Swapping side chains on a minibinder for adenylyl-sulfate kinase

The target was a bacterial adenylyl-sulfate kinase, with this sequence: MLIIMSGLPGTGKTTIAQALCRHLVETGASACYLRIDTIEAALSRCTLKIKPVEDAGYEVAYGVAEDNLRLGQYVIADSVNPIALTRTAWHDVAKRADARSLDIVVTCSDPDEHQRRVIARHHGGPAMVGHEQPDWADVTTRKYDDWQSEHLLLDTAIETPDDCITRIMHTLGPI

The starting design was a 76-residue minibinder: QELTEDELDAATEEKAEEYEELFYEIGGNFSEAADRILSENPNARLAFRTVRALYERVGGSEEAEEDYYSFWRQLR

Structure prediction before any mutation:
Amino acid sequence: MLIIMSGLPGTGKTTIAQALCRHLVETGASACYLRIDTIEAALSRCTLKIKPVEDAGYEVAYGVAEDNLRLGQYVIADSVNPIALTRTAWHDVAKRADARSLDIVVTCSDPDEHQRRVIARHHGGPAMVGHEQPDWADVTTRKYDDWQSEHLLLDTAIETPDDCITRIMHTLGPI
Amino acid sequence: QELTEDELDAATEEKAEEYEELFYEIGGNFSEAADRILSENPNARLAFRTVRALYERVGGSEEAEEDYYSFWRQLR
């Protein structure tokens, strides 16, 4: 099963993705967590000095996800997915691995809270060497395509991480 | 079903040439040309390679460079 976690920076996507992975492992599932930011940070700091990283983080993640899906693991892919092309590419990974997929879109409907989270992360400096956090102008001017396909919508302005995990597990059904 | 590396390279160069013509037709706006590439090419790898190949052909201004880096920044 490929679980595709999507959303803008500062929506709480990574918090939910990591909590979900932890929950699956605690309930006896085999799960792989893929964070695009982790991959891109590594590419930026390695001896190749890859900057801009371009699509390389996504390409690495697609390959690793496909391998892990073929091995029968859950894969949780944590990425922004702002455009249809990356969203379709993730569905193609699942299809090539003969696995099911679930799109989960994480939003924060309180714009003041979203802004506060983005600003705090930006001024807090990078969580990882080689990864820069966006500022609020960067997030708000970004084109983020409307979601056209079926998805589970989570709103971290009104739902706790535990509420989100309960809804995700209900959508997945028996594991 | 997947294109080979040689097929991707050839398709990329052909499309970059087409979108270079578009770039000049629309007044030299890299961001608009890149958006057109994304909307018209459903294969992610070919589309992204085409954006890079277009930049290699028409880059060289501060505006185009900022648009190019901003294009990739949106994926993060």

All structures and effects on binding described here were computed, and none has been tested by experiment.

The first trial was F48Y+Y68L. The binder's Phe48, in its third helix, lay against the target's Asp55, Ile83 and Thr86, while Tyr68, in its fourth, hydrogen-bonded to the target's Glu54. When these swaps were introduced into the starting design, predicted binding was greatly weakened. The binder could no longer be placed reliably on the target, so there were no new contacts to read. Tyrosine adds a polar hydroxyl and leucine cannot make a side-chain hydrogen bond, and either could have mattered.

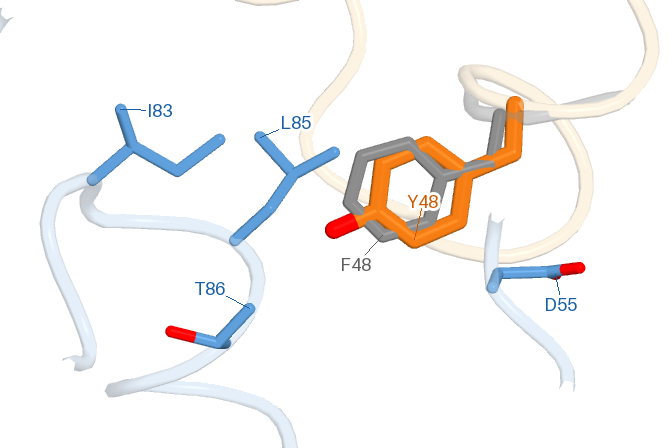
F48Y beside the target's Asp55, Ile83, Leu85 and Thr86, with the old side chain in gray, the new one in orange and target residues in blue. Throughout, dashed lines are the polar contacts of just the one model drawn; the text follows the consensus of the predictions, so the two can differ.

Next came A47F+Y69A. Ala47, in the binder's third helix, only grazed the target's Leu85, and Tyr69, in the fourth, rested on the target's Pro52. If both swaps were made, binding was likely to be far poorer. Phe47 did reach Leu85, but Ala69 made no lasting contact. The binder's Phe48 also came away from Ile83 and Thr86, and its Arg45 lost a salt bridge to the target's Glu59. The added bulk may have propped the helix away from the surface, though losing the ring against Pro52 could be just as responsible.

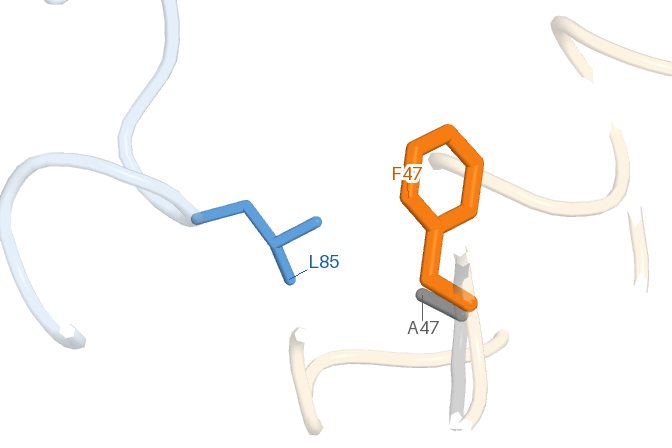
A47F next to the target's Leu85.

S31T changed a residue in the binder's second helix that had no regular contact with the target. Once it was made, the binder was expected to grip about as tightly as the starting design, and the swap was not kept. Thr31 stayed clear of the target too, which probably explains why an extra methyl group meant so little, although the binder's Tyr68 picked up a contact with Pro52.

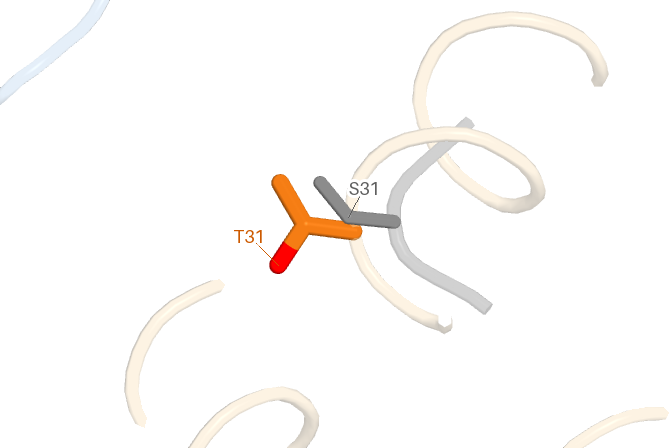
S31T, with no target residue near enough to be drawn.

The P42L+F48R variant was also built from the starting design. Pro42, in a binder loop, brushed the target's Leu85, and Phe48 covered Asp55, Ile83 and Thr86. The variant was predicted to be much the weaker binder, and it had no dependable bound position. Arginine might seem a natural partner for Asp55, but it would also bring a charge up against the oily Ile83. Removing proline may have loosened the loop as well.

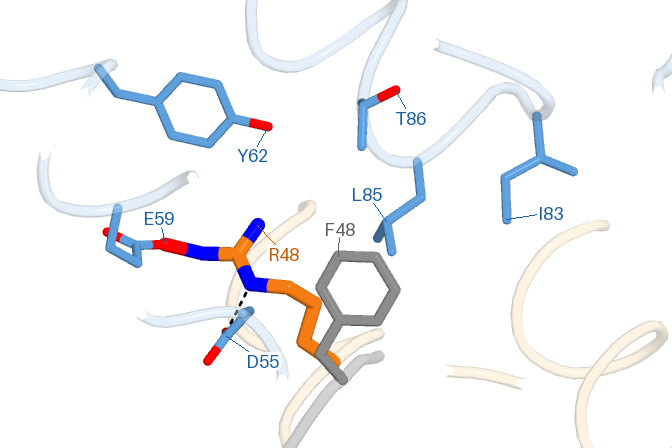
F48R among the target's Asp55, Glu59, Tyr62, Ile83, Leu85 and Thr86.

A44R+R52E altered the binder's third helix in two places. Ala44 sat against the target's Leu85, and Arg52 lay along the target's Glu54 and formed a salt bridge with it. When the pair was introduced, modeled binding was left essentially unchanged, and the starting design stayed on. Arg44 lay across the target's Tyr62, Leu85 and Ala89 and paired with Glu59, which the binder's Arg45 let go. Glu52, meanwhile, put a negative charge close to Glu54, and Phe48 slipped off Thr86. A gain at position 44 may have offset a loss at 52, but neither swap was tested alone.

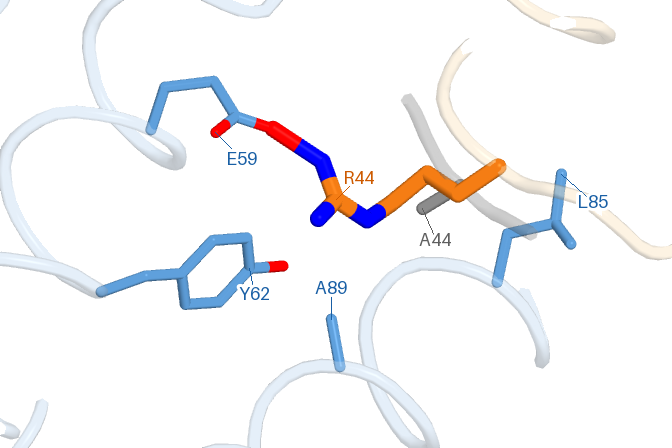
A44R with the target's Glu59, Tyr62, Leu85 and Ala89.

The following trial, A10E, fell in the binder's first helix, where Ala10 had no steady partner on the target. With this swap, binding was likely to be comparable, and it was not carried forward. Glu10 found no partner either, so its charge was presumably too far from the interface to matter.

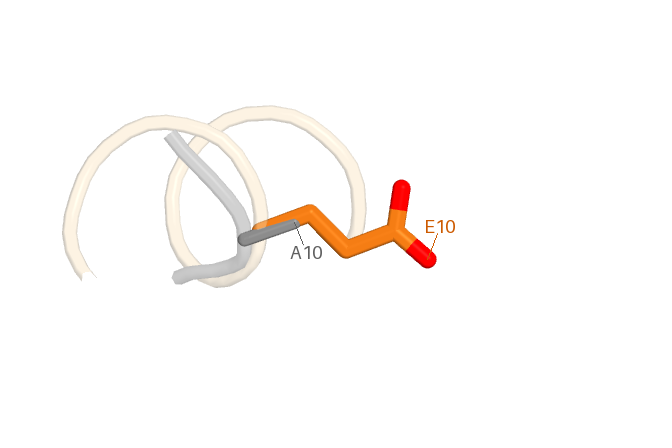
A10E, with no target residue within drawing range.

F48M+Y68L replaced the binder's ring against Asp55, Ile83 and Thr86, along with its hydrogen-bond donor to Glu54. Once these swaps were made, the binder was predicted to hold on far more loosely than the starting design. No trustworthy complex emerged. Methionine is hydrophobic but flexible, and may be a poor substitute for a flat ring. Because Y68L was shared with the first trial, however, it could have been behind both results.

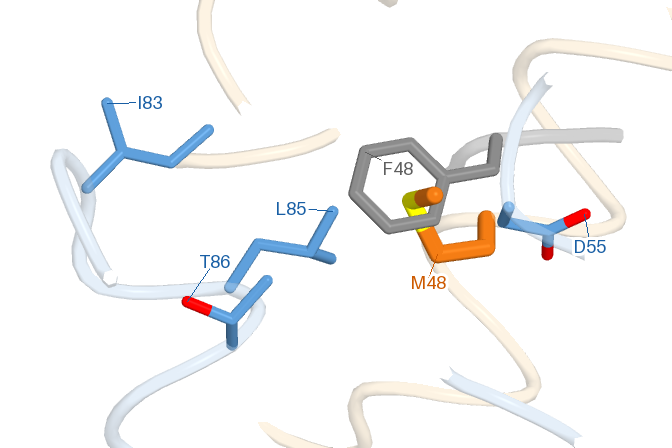
F48M facing the target's Asp55, Ile83, Leu85 and Thr86.

The D35I+R52Q variant took two charges off the starting design. Asp35, in the second helix, had formed a salt bridge with the target's Lys143, and Arg52 one with Glu54. The variant was computed to be the weaker binder. Ile35 and Gln52 each made only glancing contact with the old partner. The likely cost was giving up charge pairing with nothing in return, though its division between the two sites is unknown.

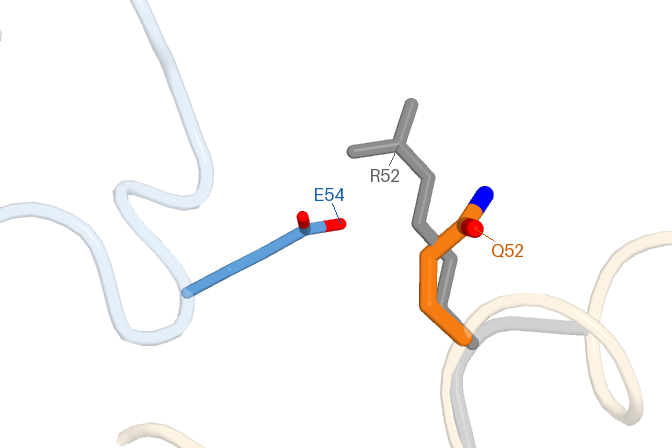
R52Q beside the target's Glu54.

R45Y+R73Y replaced binder arginines in the third and fourth helices, which had paired with the target's Glu59 and Asp138 respectively. When these swaps were introduced, predicted binding was weakened. Each tyrosine leaned on the same acidic residue as its predecessor, and the binder's Phe48 gained contact with Leu85. A neutral ring probably offers a carboxylate less than arginine does, but the trial could not show whether both sites suffered.

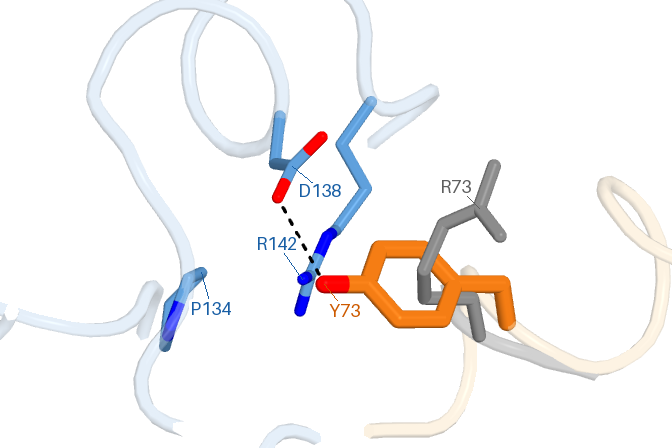
R73Y near the target's Pro134, Asp138 and Arg142.

Y68K changed only the binder tyrosine that hydrogen-bonded to the target's Glu54. If it was made, binding was likely to be poorer. Lys68 did form a salt bridge with Glu54, so opposite charges were not enough. A rigid ring may present its hydroxyl at less cost than a flexible lysine, which has to give up both motion and surrounding water.

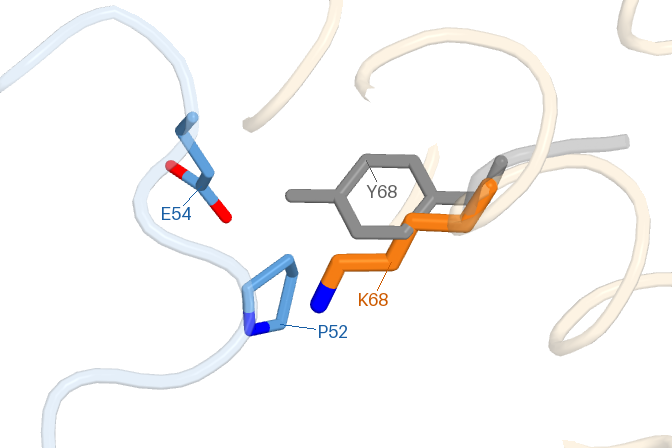
Y68K with the target's Pro52 and Glu54.

In R52Y+Q74R, the first swap removed the binder arginine paired with Glu54. The second replaced Gln74, in the fourth helix, which lightly touched the target's Val80, Pro82, Ile83, Arg142 and Lys143. Once both were made, the expected grip was looser than that of the starting design. Tyr52 scarcely reached Glu54, and Arg74 placed a positive charge near Lys143. The lost attraction and the new repulsion were both plausible causes.

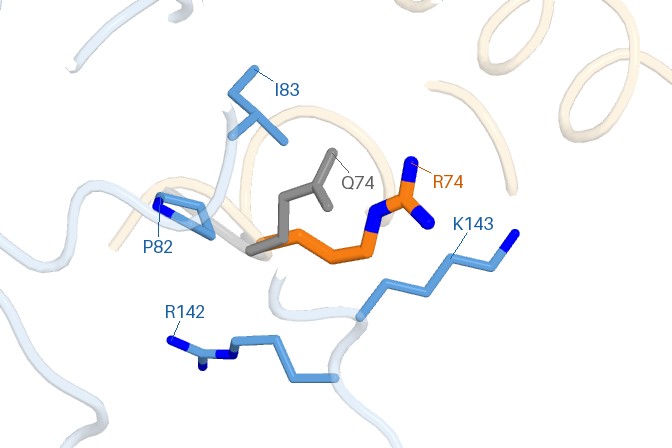
Q74R near the target's Pro82, Ile83, Arg142 and Lys143.

The L38T+Q74N variant shortened two side chains of the starting design. Leu38, in the second helix, rested on the target's Ile83 and Leu85, and Gln74 had the light contacts just described. The variant was predicted to be the stronger binder and became the best design so far. Thr38 kept both hydrophobic partners, while Asn74 settled against Arg142 and Lys143 and hydrogen-bonded to the backbone of Lys143. Elsewhere on the binder, Asp35 nestled against Lys143, Phe48 reached Leu85, and the backbone of Arg73 hydrogen-bonded to Arg142. Smaller side chains may have let the surfaces sit closer, with the credit belonging to the pair.

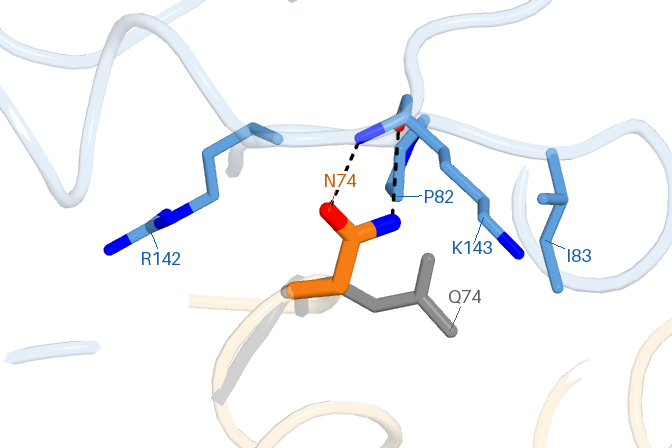
Q74N alongside the target's Pro82, Ile83, Arg142 and Lys143.

F48Y was then tried alone, in a design where the binder's Phe48 touched Asp55, Ile83, Leu85 and Thr86. When it was introduced into the best design so far, modeled binding was weakened. Tyr48 held on to Asp55 and Leu85 but lost Ile83 and Thr86, while the binder's Ala47 came against Leu85. The site seemed to fit phenylalanine closely enough that even an added hydroxyl displaced the ring.

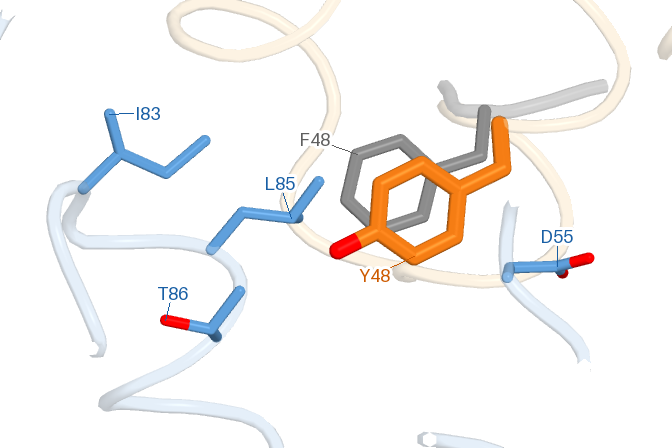
F48Y with the target's Asp55, Ile83, Leu85 and Thr86.

F48Q put a polar amide in place of the same ring, with the same target neighbors. With this swap, binding was likely to be poorer than for the best design so far. Gln48 also kept Asp55 and Leu85 while losing Ile83 and Thr86, and the binder's Arg73 lost its backbone hydrogen bond. The binder's Leu75 gained contact with Leu85 and Thr86, and Tyr68 with Glu54, but evidently without making up the difference. Taken with the other variants at 48, this suggested a need for both the shape and the nonpolar character of phenylalanine.

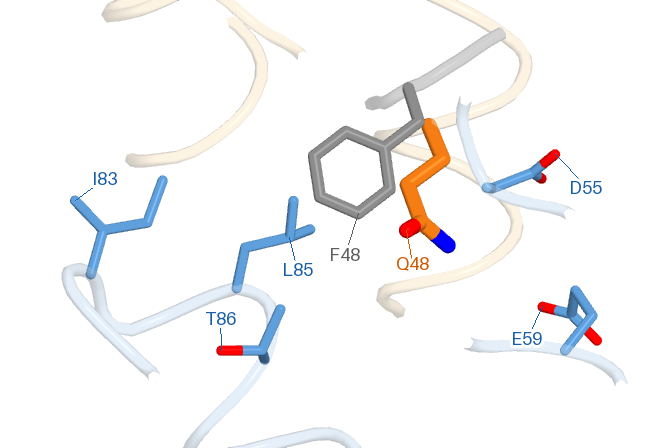
F48Q amid the target's Asp55, Glu59, Ile83, Leu85 and Thr86.

W72K replaced a tryptophan in the binder's fourth helix that lay over the target's Glu54 and Asp55. Once it was made, the binder was predicted to grip far more loosely than the best design so far. It had no convincing position on the target. Both neighbors were acidic, yet lysine did not serve, which suggests that the broad face of the indole ring mattered more here than complementary charge.

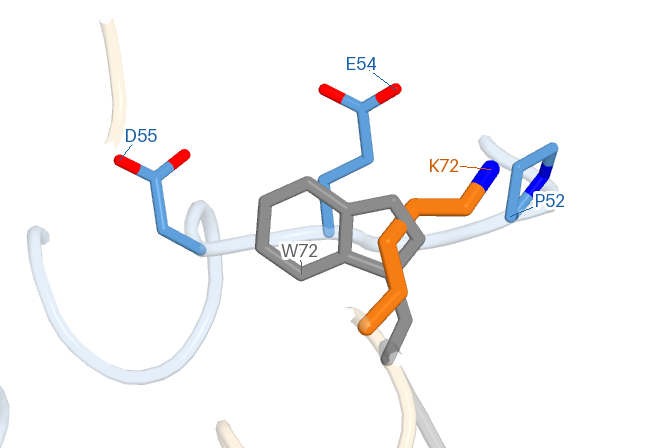
W72K by the target's Pro52, Glu54 and Asp55.

The N74P+L75Q variant changed the end of the fourth helix in the best design so far. Asn74 had engaged the target's Arg142 and Lys143, and Leu75 had rested on Pro82 and Ile83 while its backbone hydrogen-bonded to the target's Tyr58. The variant was computed to be a far weaker binder. Pro74 kept only Arg142. Gln75 retained the backbone bond and lay against Tyr58, but left Pro82 and Ile83. Proline may have distorted the helix, and glutamine was probably too polar for that hydrophobic spot.

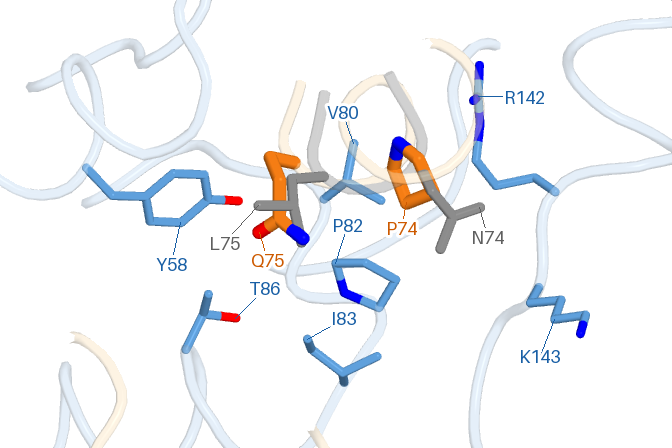
N74P+L75Q with the target's Tyr58, Val80, Pro82, Ile83, Thr86, Arg142 and Lys143.

R76N changed the binder's C-terminal residue, just past the fourth helix, where arginine lay against the target's Glu40 and formed a salt bridge with it. When it was introduced, predicted binding improved, and this became the best design so far. Asn76 tucked against the target's Ile36, Glu40 and Tyr58. It hydrogen-bonded to Asp37, Glu40 and the backbone of Val80, and its own backbone bonded to Arg142. The binder's Trp72 gained Pro52, and Leu75 gained Asp55 and Thr86. Against that, Arg45 lost its salt bridge, Phe48 left Thr86, and Arg73 lost its backbone bond. A short amide, able to both donate and accept hydrogen bonds, apparently fitted a polar recess that the long arginine could not use.

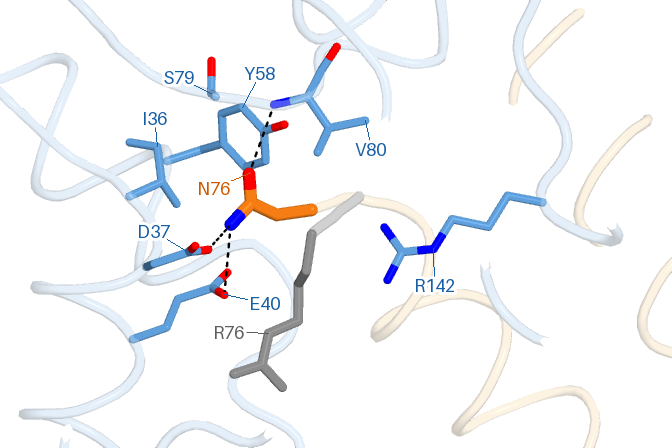
R76N surrounded by the target's Ile36, Asp37, Glu40, Tyr58, Ser79, Val80 and Arg142.

A44S+A47L changed two alanines in the binder's third helix. Ala44 sat against the target's Leu85, and Ala47 just skimmed it. If these swaps were made, binding was likely to be far poorer than for the best design so far. Leu47 pressed onto Leu85, but Ser44 hardly touched it. The binder's Thr38 also lost Leu85, and Leu75 lost Asp55 and Thr86. As with A47F, a larger residue at 47 came with lost contacts elsewhere, hinting at crowding, though the polar serine may have contributed.

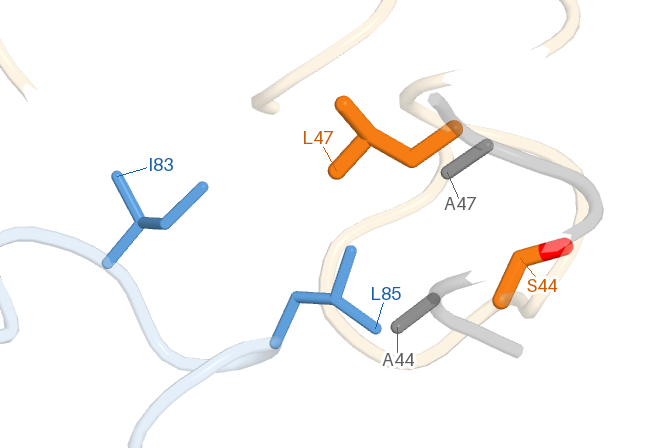
A44S+A47L next to the target's Ile83 and Leu85.

The best design overall carried L38T+Q74N+R76N. It had a confidently modeled interface and was predicted to bind far better than the starting design. Its sequence was: QELTEDELDAATEEKAEEYEELFYEIGGNFSEAADRITSENPNARLAFRTVRALYERVGGSEEAEEDYYSFWRNLN

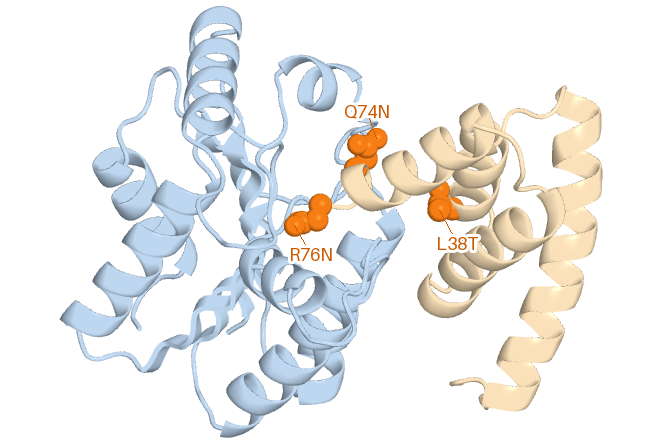
The whole final complex, with the target in pale blue, the binder in pale orange and the side chains that differ from the start as orange spheres.

For this target, the predictions favor a nonpolar core over its Pro82, Ile83 and Leu85, built from the binder's Phe48 and Leu75 and edged by compact residues at 38, 44 and 47. Position 44 may have room for arginine, but both variants with bulk at 47 fared badly. Along the target's Pro52, Glu54 and Asp55, they favor aromatic rings, with Trp72 and Tyr68 each preferred to lysine and Tyr69 resting on Pro52. At the C terminus they favor short amides: Asn76 in the recess by the target's Asp37, Glu40 and Val80, and Asn74, tested together with Thr38, beside Arg142.

The binder's Asp35 and Arg52, paired with the target's Lys143 and Glu54, look worth keeping, though the evidence came from combined swaps. Positions 10 and 31 made little difference. The predictions argue against replacing Phe48 or trading a well-seated ring for a charge and, less firmly, against proline or a positive charge at 74 and a polar side chain at 75.